The target is a fimbrial-type adhesion domain-containing protein from Enterobacter: MFWIVATVYTGFAFCLPVQAHDGTVYINGKINQRTCTVATDSQALLVKMGNVQRNQFTQVGDSSYYESFTINLENCQGSKQNMSISFEGAPDKSNPSLLALTPDAASATGIGIGIYNQDKTLIPMGKPSSTLTPAQASDTLAFIFFARYVSTVTDVTTGTANASTTFIVNYA

The starting binder is a nanobody: QLQLVESGGGLVQAGGSMRLSCAASGSISGYLMGWHRQAPGKQRELVAAIINDVAGYDDSVKGRFTISRDNTKNTVYLQMNSLKVEDTAVYYCAREDIGPDPRLYWGQGTQVTVSS

This is the structural model for those sequences.
Amino acid sequence: MFWIVATVYTGFAFCLPVQAHDGTVYINGKINQRTCTVATDSQALLVKMGNVQRNQFTQVGDSSYYESFTINLENCQGSKQNMSISFEGAPDKSNPSLLALTPDAASATGIGIGIYNQDKTLIPMGKPSSTLTPAQASDTLAFIFFARYVSTVTDVTTGTANASTTFIVNYA
Amino acid sequence: QLQLVESGGGLVQAGGSMRLSCAASGSISGYLMGWHRQAPGKQRELVAAIINDVAGYDDSVKGRFTISRDNTKNTVYLQMNSLKVEDTAVYYCAREDIGPDPRLYWGQGTQVTVSS
Repeated sequence: MFWIVATVYTGFAFCLPVQAHDGTVYINGKINQRTCTVATDSQALLVKMGNVQRNQFTQVGDSSYYESFTINLENCQGSKQNMSISFEGAPDKSNPSLLALTPDAASATGIGIGIYNQDKTLIPMGKPSSTLTPAQASDTLAFIFFARYVSTVTDVTTGTANASTTFIVNYA
Repeated sequence: QLQLVESGGGLVQAGGSMRLSCAASGSISGYLMGWHRQAPGKQRELVAAIINDVAGYDDSVKGRFTISRDNTKNTVYLQMNSLKVEDTAVYYCAREDIGPDPRLYWGQGTQVTVSS
């Protein structure tokens, strides 16, 4: 009787690091009326979206972490008007509520950018944010927003993930 | 096809200054114009952008770099002051067309080397 030794080799799966999406959202804006002005620090914003891993996006609607940004208004001169902000830009072709990435040969595919109110409700592209009113005796007003990547497909590709949008301050 | 050509790069000592130019073959008026840089082994990063005379800067260059434009010459500039060794990179000019058919145009890049 001969001994048969079966050696089972489990292949060592080489887990390469998933390539990160890296991008910056350029945000600039204007105000339609002269009751406030856009603060200098808010006229042109660069929002760093951070490094995100492709493996975070396995289903449509999977999302990166929120990245906060603030739009400061000043010189409101005691205005008590309700104000909102809308974001204008190219909508994602698969989900028009999202901001499309700037097309580039090296760009990632299958993701857009969601922009959110402070309570993390989505602001669809071209639609108004939640409204704010300056506090009594305040000359300033701060809108706090979040941005994140949102997948529109199950198999996103790696690459750069830059976008740009313009904001418009509106009065109710 | 829009062409963007960077110039003005080279070797400079730390603490020095340099001005980059980006000549466009077409209009830059009303477009988002930007300067990006890529250091060896790093990802390309946006350092400055301008639209309608409103400029934005990365924190790493704020106060040292100034982006500007001359629409009559279809030229964008990057004035770089107080240069540091970590500013060593290839610098690229870009124009972004925003609209229903968005486009991004790149220049070929200009090398900036900051020596200590």

Numbering is sequential along each chain, not an antibody scheme. On the target's strands, Y26 meets the binder's L32, A49, I51 and V54, while K48 pairs with binder D58. Target loop residues T102, P103, D104 and S164 mostly face CDR3. All structures and binding changes here are computed, not measured in the lab. Each step modifies the best design so far, which I'll call the template.

Step 1 is V54A in CDR2, where valine rests against target Q43 and A44 and makes a backbone hydrogen bond to Y26. The predicted verdict is beneficial, and the swap joins the template. Alanine keeps Q43 and the bond but gives up A44, suggesting that the extra bulk is unhelpful here.

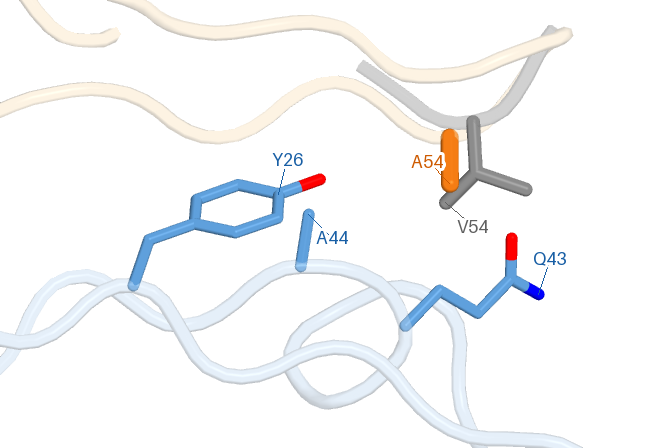
V54A beside target Y26, Q43 and A44, with the old side chain gray, the new one orange and target residues blue. The close-ups each come from a single predicted structure, whose polar contacts are dashed; the text follows the consensus of the predictions, so the two can differ.

Step 2, A55F+P100F, replaces CDR2 and CDR3 residues that graze target A44 and A90, respectively. Modelled binding is diminished. F100 reaches target P91 and binder G99 gains a backbone hydrogen bond with A90, but binder A54 loses its bond to Y26. Either swap could be responsible.

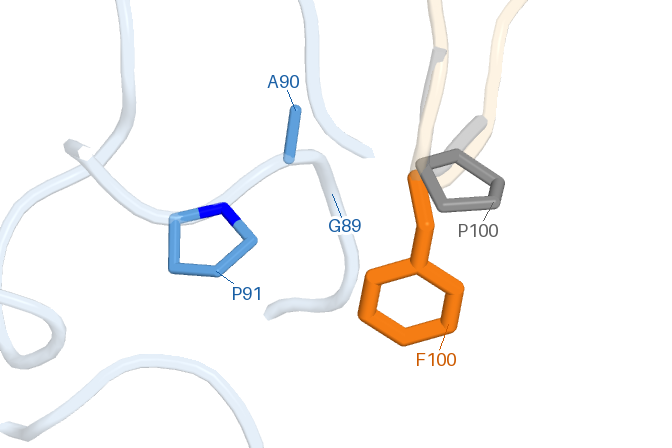
P100F with target G89, A90 and P91.

Step 3 is A49V, at a CDR2 alanine lying against target Y26. Versus the template, it is predicted to bind about equally well, and A49 stays. Valine still meets the ring. The A54 backbone bond disappears, so losing it is not always costly.

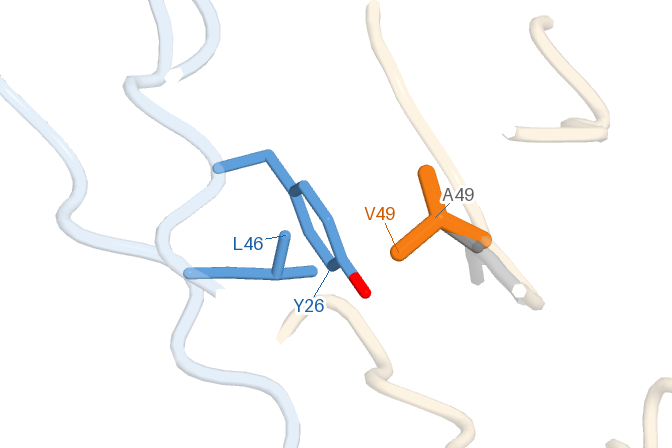
A49V with target Y26 and L46.

Step 4, L104M, changes a CDR3 leucine that sits on target T102 and D104. The computed effect on binding is unfavorable. Methionine keeps only T102, so the branched leucine probably fits this loop better than a flexible, unbranched chain.

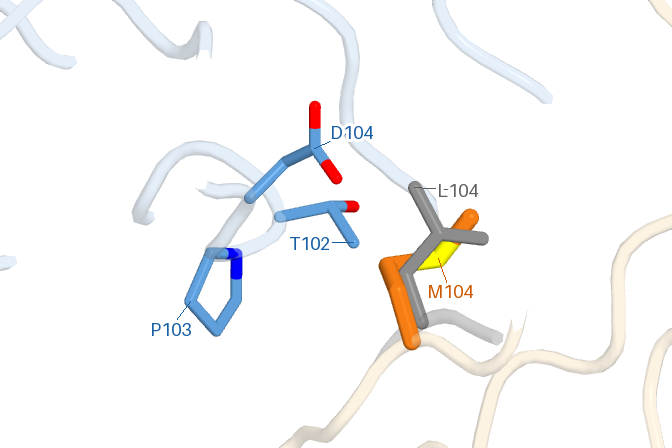
L104M with target T102, P103 and D104.

Step 5 is L32V in CDR1, where leucine leans on target Y26. Modelling suggests that the binder loses affinity. Valine still contacts Y26 and binder I98 picks up target T166, but the A54 backbone bond goes. A shorter side chain, branched next to the backbone, may seat the tyrosine differently.

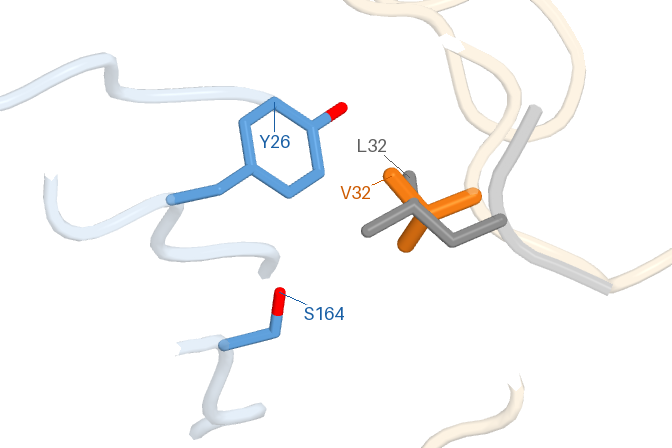
L32V with target Y26 and S164.

Step 6 is I51T+A55Y in CDR2, where isoleucine covers target Y26 and N28 and alanine brushes A44. The prediction is strongly detrimental. T51 keeps only Y26, Y55 still hardly reaches A44, and the A54 bond is lost as the G99 bond appears. Less hydrophobic surface at 51 and more bulk at 55 may both contribute.

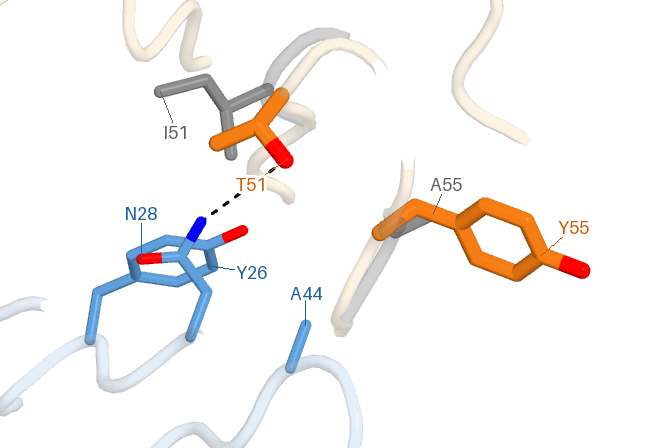
I51T+A55Y with target Y26, N28 and A44.

Step 7, A55L, changes only that alanine at the edge of target A44. Predicted binding is diminished. Leucine adds no real contact, and the neighboring A54 loses its bond to Y26. A larger residue here probably disturbs how CDR2 lies along the target.

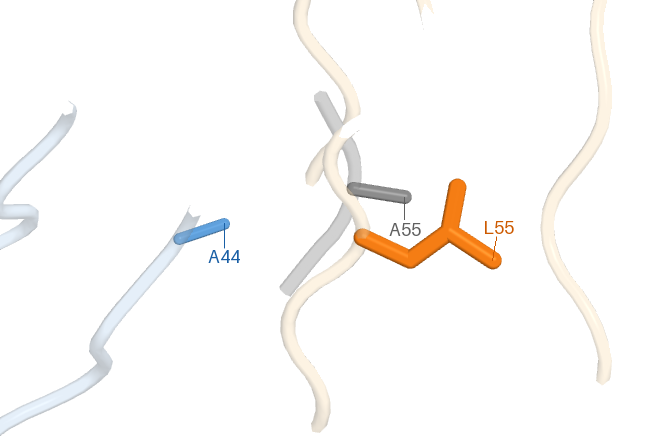
A55L with target A44.

Step 8 is I98Y in CDR3, where the template's isoleucine presses against target S164. The variant is expected to bind worse than the template. Tyrosine only skims S164 and T166, as though its rigid ring cannot settle where the aliphatic chain does.

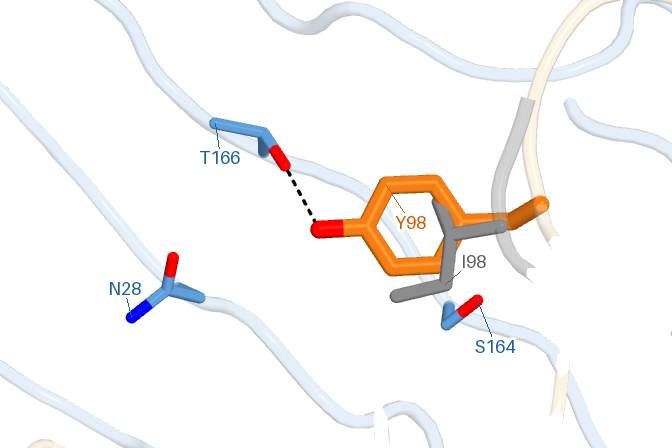
I98Y with target N28, S164 and T166.

Step 9, E96D, shortens a CDR3 glutamate that hydrogen bonds to target T102 and S164 and also rests on T102. The modelled effect is unfavorable. Aspartate holds S164 but lets go of T102. With the charge unchanged, reach is the likely issue.

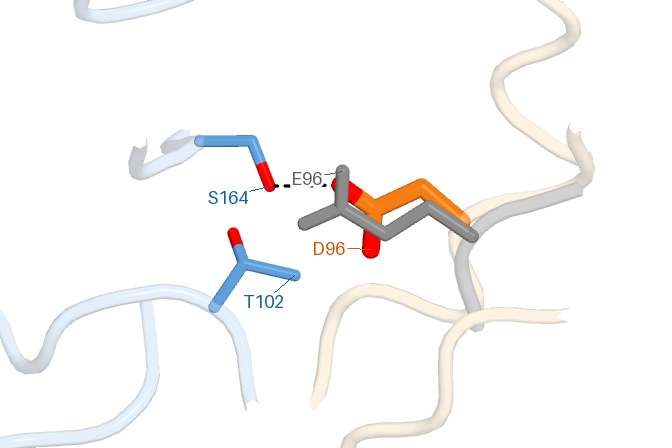
E96D with target T102 and S164.

Step 10, L32I, returns to the CDR1 leucine on target Y26. Modelling suggests a large loss of affinity. The binder shifts, leaving I32 with only a glancing contact to target S164. Binder A49 comes off Y26, I51 comes off N28, and the A54 bond breaks. Together with L32V, this suggests that position 32 tolerates beta-branching poorly.

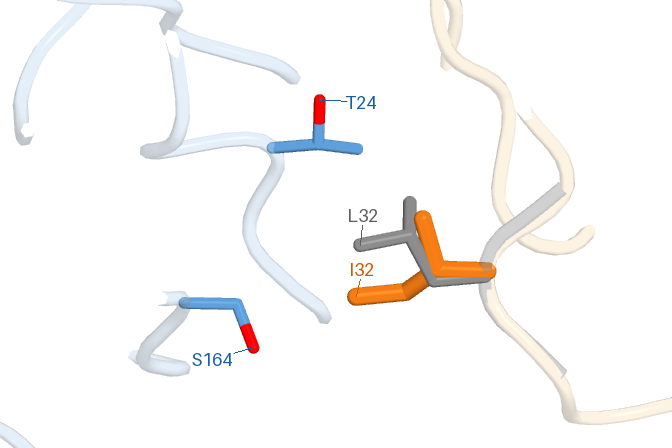
L32I with target T24 and S164, the old binder superimposed on the new pose.

Step 11 is A55W, again at the alanine grazing target A44. The computed verdict is detrimental. Tryptophan gets no better hold on A44, and the binder trades the A54 bond for the one between G99 and target A90. As with leucine, the bulk seems to unsettle the backbone without adding packing.

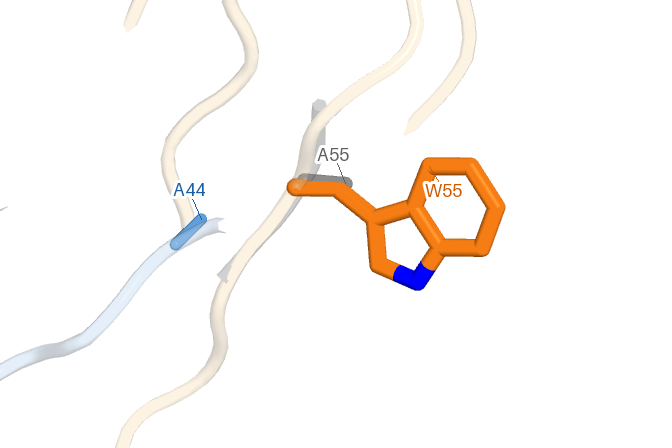
A55W with target A44.

Step 12, I51L, moves the branch point of the CDR2 side chain lying across target Y26 and N28. Predicted binding is enhanced, and L51 enters the template. Leucine touches the same two residues, so the contacts alone don't explain the gain.

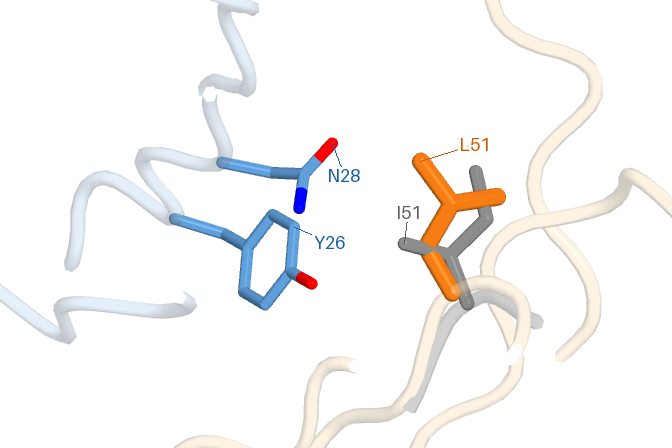
I51L with target Y26 and N28.

Step 13, L51R+Y57L, replaces that leucine on Y26 and N28, plus a CDR2 tyrosine that just brushes target L46. The pair is predicted to bind about as well as the template and is not carried forward. R51 keeps Y26 and exchanges N28 for a hydrogen bond to target T166, while L57 remains peripheral. The new bond may offset the lost packing, though the two swaps can't be separated.

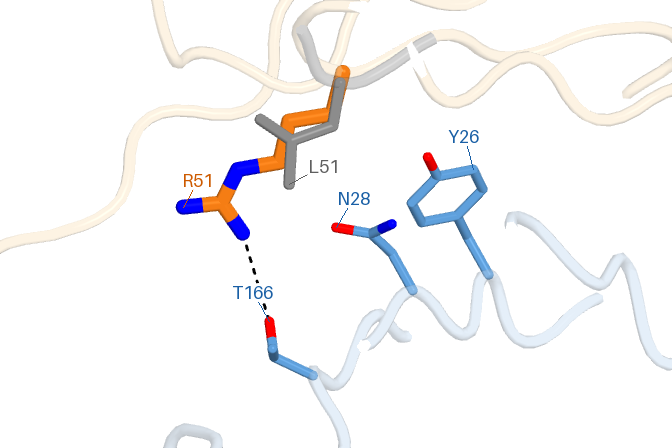
L51R with target Y26, N28 and T166.

Step 14 is D58W, at the CDR2 aspartate that forms a salt bridge with target K48. The predicted effect is strongly unfavorable. Tryptophan lies against the lysine, and the binder changes pose. The charge pair probably anchors this edge in a way that the ring cannot.

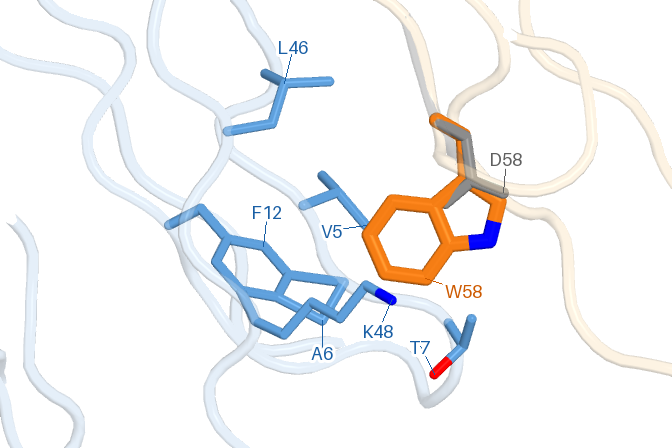
D58W with target V5, A6, T7, F12, L46 and K48, the old binder superimposed on the new pose.

Step 15 is I50D+G56A in CDR2. The isoleucine has only slight contact with target Y26, as does the glycine with target A44 and L46. Modelling suggests that the binder gains affinity, and both swaps join the template. D50 stays marginal, while A56 nestles against target Y26, A44 and L46. The added methyl plausibly fills a small gap, but neither swap is tested alone.

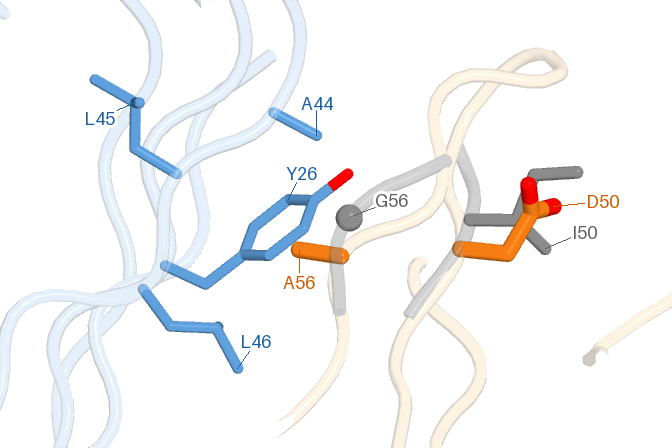
I50D+G56A with target Y26, A44, L45 and L46.

Step 16 is A54G+L104R. The alanine touches target Q43 and bonds to Y26, and the leucine sits on T102 and D104. The predicted verdict is detrimental. G54 keeps the backbone bond but loses Q43, while R104 keeps T102 and forms a salt bridge with D104. Glycine's flexibility, the loss of leucine's shape, or both may outweigh the new charge pair.

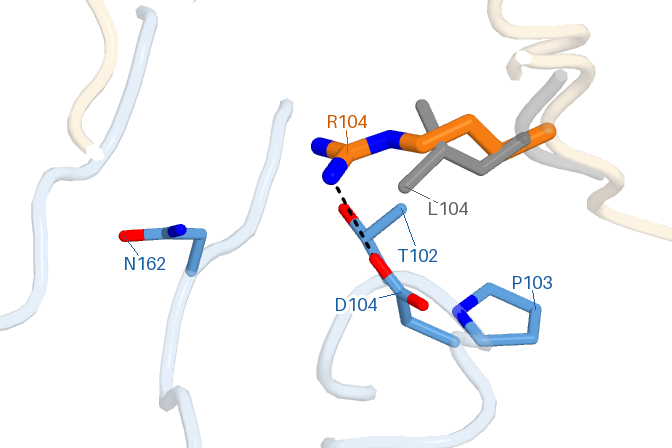
L104R with target T102, P103, D104 and N162.

The best design overall is I50D+I51L+V54A+G56A, predicted to bind far better than the start, with a confidently modelled interface: QLQLVESGGGLVQAGGSMRLSCAASGSISGYLMGWHRQAPGKQRELVAADLNDAAAYDDSVKGRFTISRDNTKNTVYLQMNSLKVEDTAVYYCAREDIGPDPRLYWGQGTQVTVSS

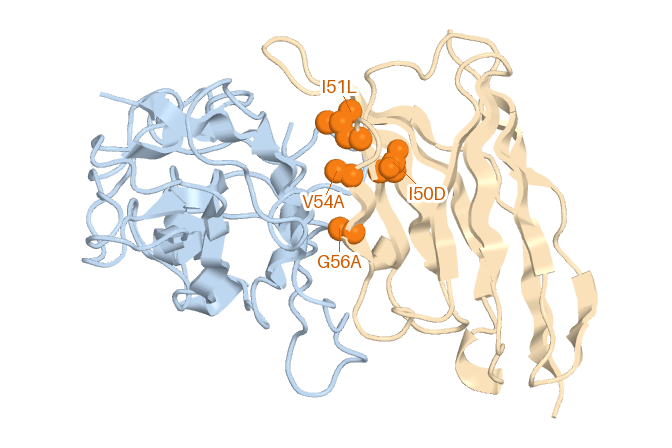
The final complex, with the target pale blue, the binder pale orange and side chains that differ from the start as orange spheres.

For this target, the predictions favor a close aliphatic fit around its Y26, built from binder L32, A49, L51 and A56, with backbone hydrogen bonds from positions 51 and 54. Leucine beats isoleucine at both 32 and 51, and alanine suits 54 and 55. A56 is supported only in combination with D50.

Around that core, they favor an aspartate at binder 58 for target K48, and a glutamate at 96 long enough to reach both T102 and S164. Branched aliphatic residues suit 98 and 104, against target S164 and the T102 to D104 loop. They argue against beta-branching at 32, bulk at 55, tyrosine at 98, methionine at 104, a shorter acid at 96 and trading the salt bridge at 58 for an aromatic ring.